# Designing a nanobody against the bacterial UPF0434 protein DCL12_06650

Our starting design is a 121-residue nanobody that lies against the bacterial UPF0434 protein DCL12_06650, using its CDR loops and part of its framework. Every structure and outcome here is computed, and none is measured.

Target sequence: MSLAPALKALLVCPLCKGEVDIREVDREIWCRADGLAFPIRDDIPVMLADEARTLTTDERLDRP

Starting design: QWQLVESGGGLVQAGGSLRLSCTASGRTDSDYLDGWYRQTAGNEREWVAFIDPDGGTEYADSVKGRFTISRDNAKNTVYLQMNSLKPEDTAVYYCARIRIRRSTGEIDGYWGQGTPVTVSS

This is the structural model for those sequences.
């Protein structure tokens, strides 16, 4: 899966407008600040808060 | 609620040209990122070309210089001109319209039904 660069440039968290982590392998886009994982469905990001899953504590605090 | 209809696909010899069209119905009161994806059998869908709300274009490396995306806002239609076609361009081509709500950062989108393109050697 790959997202078009123009689309990647537009991605922000719809709650905080902050930067997001694009998880291409997981087909998700994470906002760690708000604890949300937004789905990528058929290579289209769904940046809608009511479609997001809640990140686990481990995901939110991801160890280097 | 958009309905997207692709047309223009078919069988063409290598080196030939095709022009795909994608006509949207429904609302036209938002900013859109319109584009084309393609999918070969057994592979994931890949993006091909996009046109942003300001008319800026972007192409995948595999099609740069051969494909041109354009949009006619009056007809609510997006085009993909495909020149110098190669057998590896054989795929089902899908148009997509991605709504961008700049005030919130919300994004969602829709696909067309797909139009098959076959490039024979």

Numbering runs sequentially along each chain, with no antibody scheme. The binder's CDR3 covers a hydrophobic patch: Ile98 rests on target Leu7 and Ile44, Ile100 on target Leu10, and Ile107 on target Met47, with which it shares a backbone hydrogen bond. Binder Glu106 and Asp108 lie against target Leu48, and binder Ser103 bonds through its backbone to target Lys17.

Binder Leu33, Trp47, Phe50 and Glu58 gather around target Ala4 to Leu7, where a helix begins. In the framework, Glu44 forms a salt bridge with target Arg27, and Trp111 meets target Asp42 and Ile44. This design is our first current lead.

1. Would we regret ordering a mutant with F50A, S103N, I107L and G109E? Result: Probably; predicted binding gets worse. The mutant has no reliable modelled placement, so we must reason from the old contacts. F50A removes the CDR2 ring lying on target Ala4, I107L reshapes the side chain on target Met47, and G109E puts a charge near target Ile44. Any of these could hurt, and S103N cannot be cleared either. We keep the starting design.

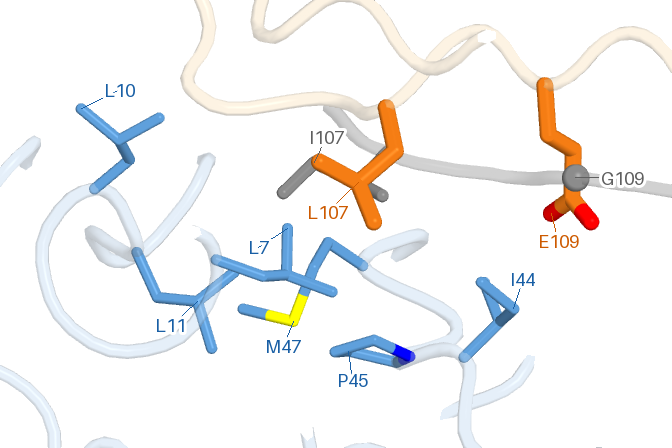
Binder changes I107L and G109E, with old side chains in gray, new ones in orange, and target residues including Ile44 and Met47 in blue. Dashes in these pictures mark polar contacts in a single prediction; the text follows the consensus of the predictions, so the two can differ.

2. What is the likely effect of E58W, in CDR2? Result: Likely no real change in predicted binding. The glutamate lies on target Pro5 and hydrogen-bonds to the backbone of target Ala6. Tryptophan covers both residues but gives up the bond, so the added nonpolar contact may simply repay that loss. The change is not carried forward.

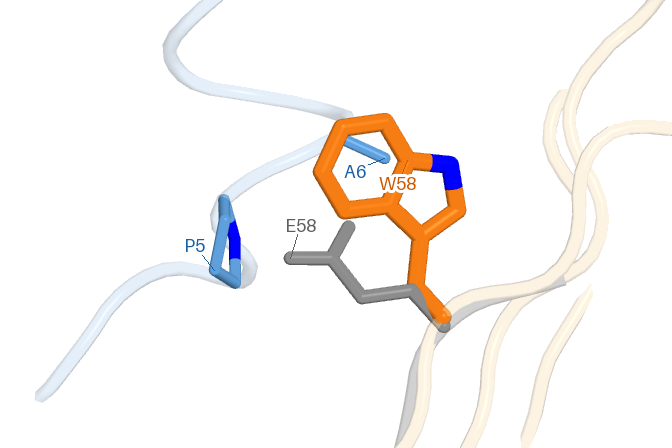
Binder change E58W beside target Pro5 and Ala6.

3. Are L33F, S103R and D108F worth making together? Result: Not for binding; it is expected to stay about the same. In CDR1, Phe33 meets target Ala6 and Leu10, whereas the leucine meets target Leu7. In CDR3, Arg103 loses the backbone bond to target Lys17, and Phe108 takes over the aspartate's contact with target Leu48. The larger side chains seem mostly to exchange contacts, and the current lead stands.

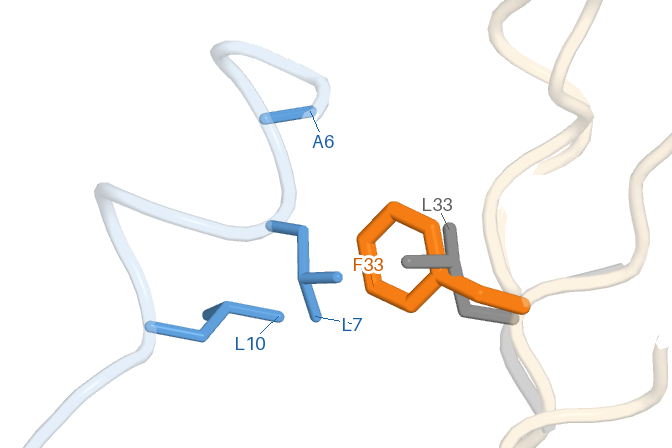
Binder change L33F with target Ala6, Leu7 and Leu10.

4. Would we be sorry to have ordered I98S, I100K, I107T and D108V? Result: Probably; predicted binding falls sharply, and no dependable complex emerges. In the current lead, these CDR3 isoleucines cover target Leu7, Leu10, Ile44 and Met47. Small polar side chains and a lysine are poor partners for such a greasy surface, which plausibly explains the loss, though we cannot apportion it. Nothing is kept.

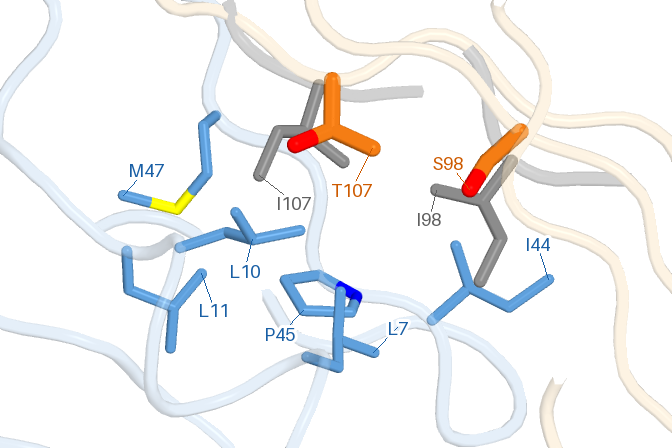
Binder changes I107T and I98S, overlaid on the earlier design's pose, near target Leu7, Leu10, Ile44 and Met47.

5. What should we expect from I107Y alone? Result: A large predicted loss in binding. The isoleucine lies against target Met47 and pairs with its backbone, while the tyrosine mutant cannot be placed with confidence. Here a single change is responsible. Perhaps the ring does not fit this version of CDR3, or its hydroxyl finds no partner among nonpolar neighbours. We retain the isoleucine.

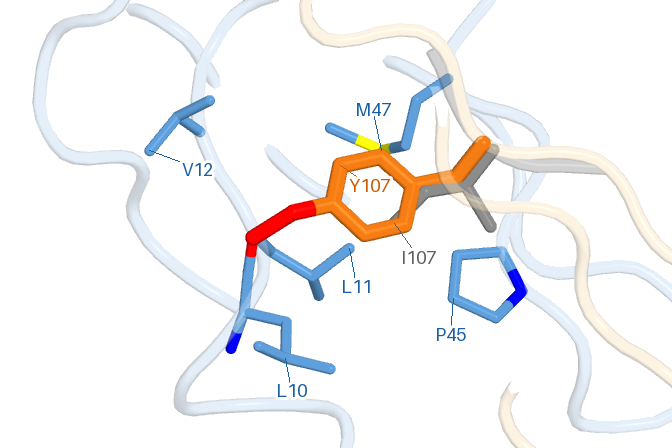
Binder change I107Y among target Leu10, Leu11, Val12, Pro45 and Met47.

6. Suppose we combine E58I, I98W and I100D: is that worthwhile? Result: Probably not; binding is predicted to fall steeply, and the mutant's position on the target is uncertain. I98W brings a much bulkier side chain to target Leu7 and Ile44, and I100D offers a carboxylate to target Leu10. Crowding and a buried charge are reasonable suspects, although E58I also removes the group that bonds to target Ala6. The current lead stays.

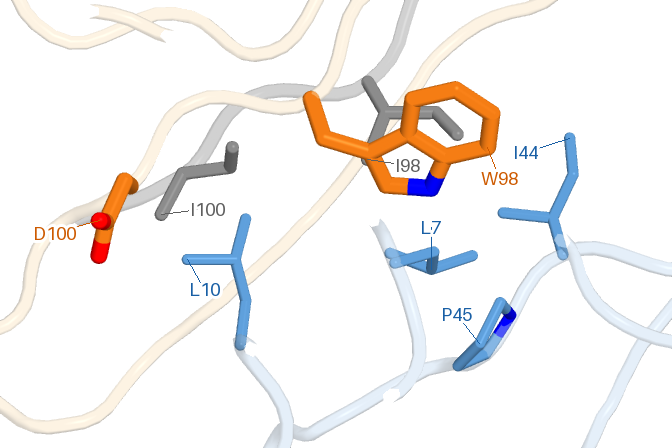
Binder changes I98W and I100D with target Leu7, Leu10, Ile44 and Pro45.

7. Is a mutant with E58M, G105T, G109F and Y110V an order we would regret? Result: Probably; computed binding is far worse, with no trustworthy arrangement to inspect. In the current lead, Gly105 grazes target Val12, Pro14, Lys17 and Met47, while binder Gly109 and Tyr110 skim target Ile44. Such light contacts explain little. Glycine permits tight turns and close approaches, so replacing it may distort CDR3. We set these changes aside.

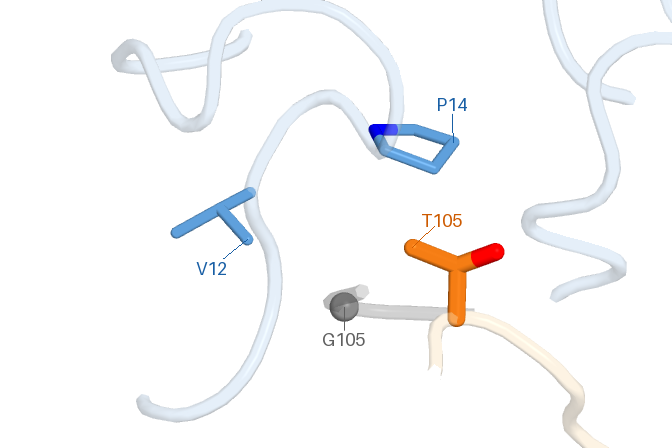
Binder change G105T, overlaid on the earlier design's pose, beside target Val12 and Pro14.

8. What is Y32H, in CDR1, likely to do? Result: Predicted binding hardly moves. Neither tyrosine nor histidine makes a lasting contact with the target here. The neighbouring binder Leu33 loses its hold on target Leu7, apparently at little cost. The starting design remains the current lead.

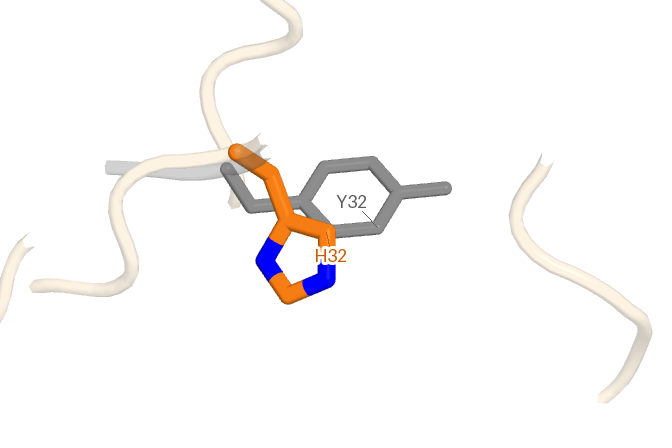
Binder change Y32H, with no target residue near enough to draw.

9. How about L33P, I107H and G109N: worth trying? Result: Probably not; a large drop in binding is predicted, and no convincing binding geometry appears. Histidine puts a polar ring where isoleucine meets target Met47, and asparagine adds an amide near target Ile44. Proline replaces the leucine on target Leu7 and restricts the CDR1 backbone. Both polarity and loop shape could contribute, and none of the changes is kept.

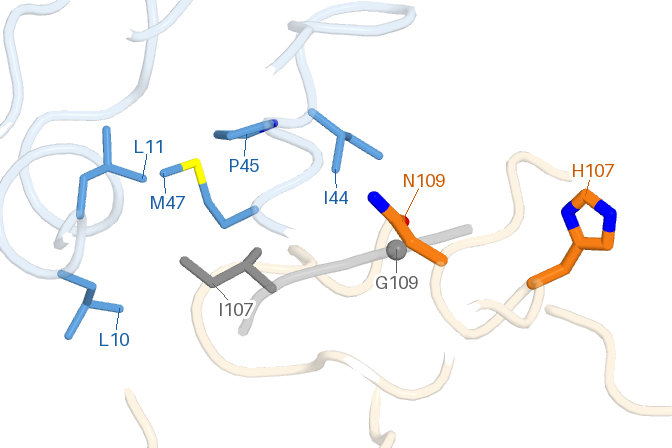
Binder changes I107H and G109N, overlaid on the earlier design's pose, near target Leu10, Ile44 and Met47.

10. Would we regret ordering E58W, T104A and G109P? Result: No, predicted binding improves. Binder Pro109 settles on target Ile44, which the glycine only brushes, and framework Tyr37 joins it there. Binder Trp58 covers target Pro5 and Ala6, while binder Ala104, like the threonine, stays at the margin near target Pro14 and Lys17. Binder Glu44 gains a bond to the backbone of target Asp42, though this brings like charges together. Meanwhile, binder Ile107 loses its packing and backbone bond with target Met47, and binder Trp111 its packing against target Asp42. Since E58W alone makes little difference, we may suspect that proline reseats CDR3, but no mutant isolates it. All three changes enter the current lead.

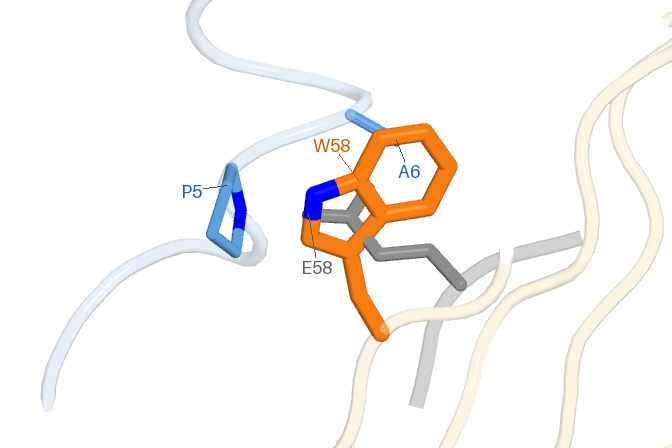
Binder change E58W next to target Pro5 and Ala6.

11. What is the likely effect of I107F? Result: Likely a gain in modelled binding. Binder Ile107 now reaches its neighbours only loosely, whereas phenylalanine presses against target Leu7, Leu10, Leu11, Pro45 and Met47. It appears to fill a hydrophobic pocket between helix and loop, outweighing the lost contacts of binder Tyr37 with target Asp43 and binder Ile98 with target Leu7. The contrast with tyrosine may reflect the hydroxyl, but the surrounding loop has also changed since that mutant. Phe107 is carried forward.

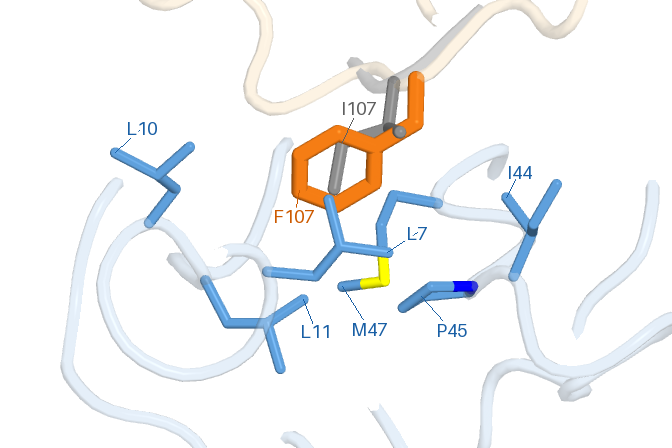
Binder change I107F among target Leu7, Leu10, Leu11, Ile44, Pro45 and Met47.

12. Is E106F, one position earlier, worth adding? Result: Not for binding; no real change is expected. Both side chains lie against target Leu48, so a ring may offer little beyond the glutamate's carbon stem. Elsewhere, binder Glu44 gains a salt bridge with target Arg27, while binder Ser103 loses its bond to target Lys17. We keep the glutamate.

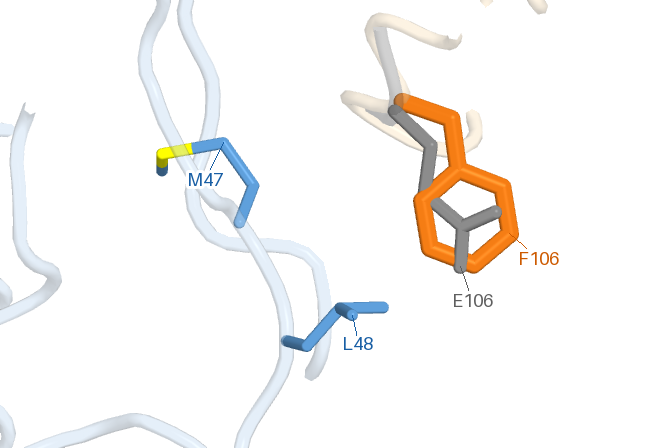
Binder change E106F beside target Met47 and Leu48.

13. Would ordering G56N give us cause for regret? Result: No, binding is predicted to improve. This CDR2 position has no steady contact with the target before or after, so the contacts do not explain the gain. An effect on the loop's shape is possible, but only a guess. Asn56 joins the current lead.

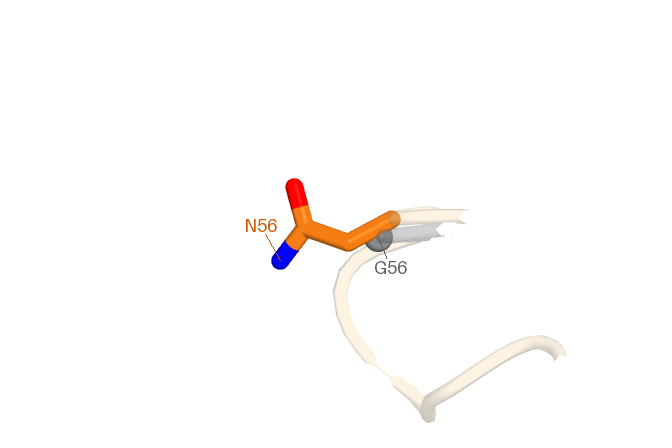
Binder change G56N, with no target residue within drawing range.

14. What would F50G, W58F, S103E and F107W probably do together? Result: They bring a large predicted loss, leaving no well-defined complex. F50G strips away the side chain covering target Ala4 and Leu7, and W58F shrinks the ring on target Pro5 and Ala6. Tryptophan may be too large for the pocket that binder Phe107 fills. Any attraction between binder Glu103 and target Lys17 evidently does not compensate. The current lead is unchanged.

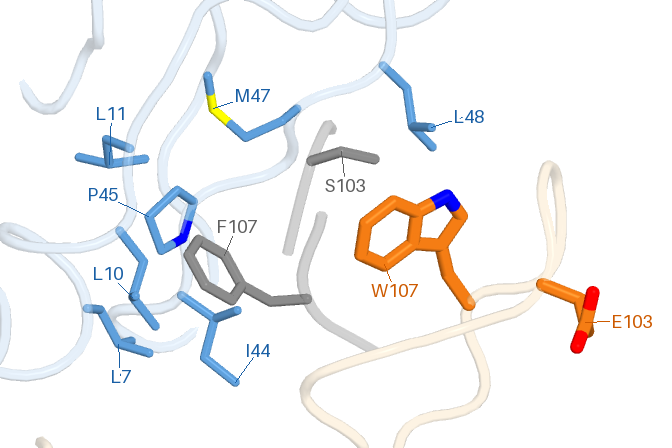
Binder changes F107W and S103E, overlaid on the earlier design's pose, with target residues including Leu7, Leu11 and Met47.

15. Is it worth restoring the original residues with W58E, A104T, F107I and P109G? Result: Probably not; binding is predicted to fall a long way. Binder Ile107 recovers its backbone bond with target Met47, but lacks the ring's packing on target Leu7, Leu11 and Pro45. Target Ile44 loses close contact with binder positions 37 and 109, and target Ala6 with binder position 58. Some old contacts return, including binder Leu33 and Ile98 on target Leu7. Taken together, the newer packing seems worth more than what is restored, so the current lead stays.

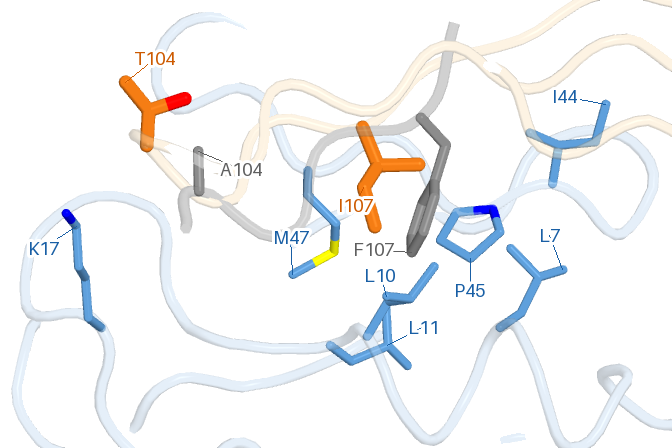
Binder changes F107I and A104T with target residues including Leu10, Lys17 and Met47.

16. Might we regret an order for G105D, E106D and F107L? Result: Probably; expected binding is far weaker, and the mutant finds no clear seat on the target. Leucine presumably fills less of the pocket than binder Phe107. The adjacent aspartates also concentrate charge where the binder passes lightly over target Val12, Met47 and Leu48, none of which can balance it. We cannot separate these effects, and we keep none of the changes.

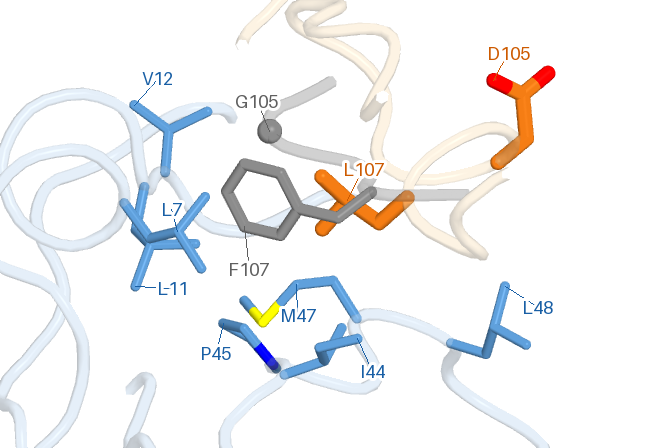
Binder changes F107L and G105D near target Leu7, Leu11, Val12 and Met47.

17. What is the likely effect of F50I, W58P, S103Q and E106Q? Result: A gain in binding is predicted. In CDR3, Gln103 makes a backbone bond to target Lys17, which the serine now scarcely reaches, and Gln106 lies more closely on target Leu48 than the glutamate. CDR2 gives up some contact: Ile50 only grazes target Ala4 and Ala6, and binder Pro58 keeps target Pro5 alone. However, binder Leu33, Tyr37 and Trp47 gain contacts with target Leu7, Asp43 and Leu3, respectively. Smaller CDR2 side chains may let their neighbours settle closer, though no single change can take the credit. All four are carried forward.

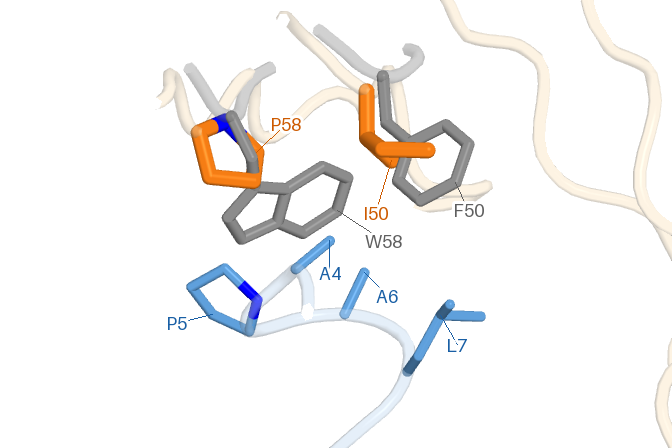
Binder changes F50I and W58P beside target Ala4, Pro5, Ala6 and Leu7.

18. Consider R102G, G105H and Q106D: are they worth it? Result: Probably not; predicted binding drops heavily, and the complex cannot be modelled reliably. Binder Arg102 has only a glancing contact with target Leu10, but glycine there could loosen CDR3. Histidine adds bulk near target Val12 and Met47, and aspartate offers target Leu48 a shorter, charged partner. Each is a possible cause, and the current lead stands.

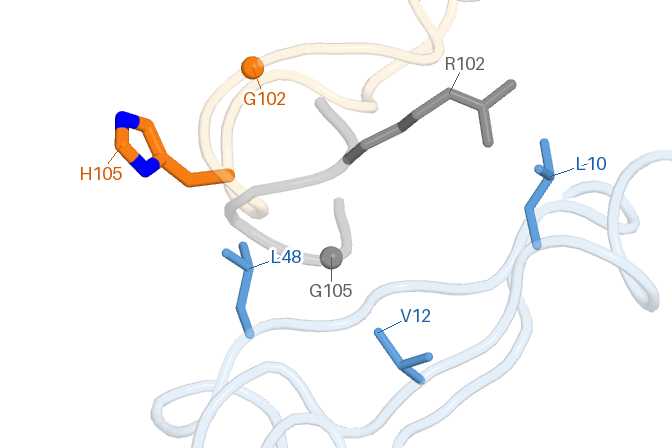
Binder changes G105H and R102G, overlaid on the earlier design's pose, near target Leu10, Val12 and Leu48.

The best design overall is mutant 17, which differs from the start by F50I, G56N, E58P, S103Q, T104A, E106Q, I107F and G109P. Its predicted binding is far better than the starting design's, and its interface is modelled with confidence.

Final design: QWQLVESGGGLVQAGGSLRLSCTASGRTDSDYLDGWYRQTAGNEREWVAIIDPDGNTPYADSVKGRFTISRDNAKNTVYLQMNSLKPEDTAVYYCARIRIRRQAGQFDPYWGQGTPVTVSS

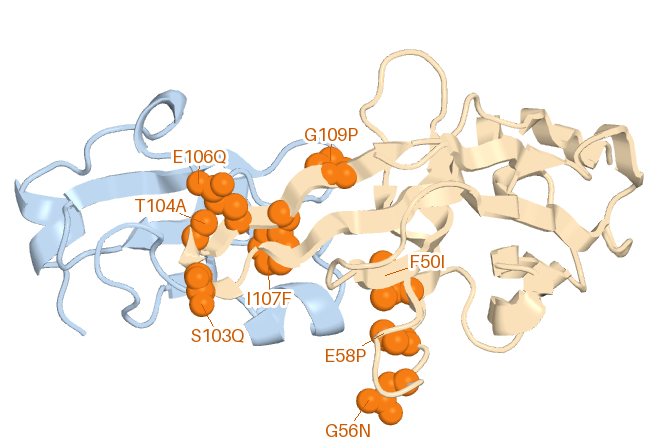
The whole final complex, with the target in pale blue, the binder in pale orange, and side chains that differ from the start as orange spheres.

So what does this target want from a binder? The predictions favor a hydrophobic CDR3 centred on Phe107, which sits among target Leu7, Leu10, Leu11, Pro45 and Met47. Around it, binder Ile98 and Ile100 cover the helix leucines, while binder Pro109, Tyr37 and Trp111 close in on target Ile44. The framework supplies polar contacts: Glu44 forms a salt bridge with target Arg27, binder Arg45 with target Asp42, and binder Trp47 bonds through its backbone to target Asp43.

At the edges, the predictions are more permissive, and extra aromatic bulk at binder positions 58 or 106 brings no gain alone. They favor binder Ile50, Pro58, Gln103 and Gln106 as a set, and Asn56 for reasons the contacts do not reveal. They disfavor polar or charged replacements at binder positions 98, 100 and 107, tryptophan at 98 or 107, and replacing Gly105. Apart from I107Y, those warnings come from combined changes, so we should hold each with some caution.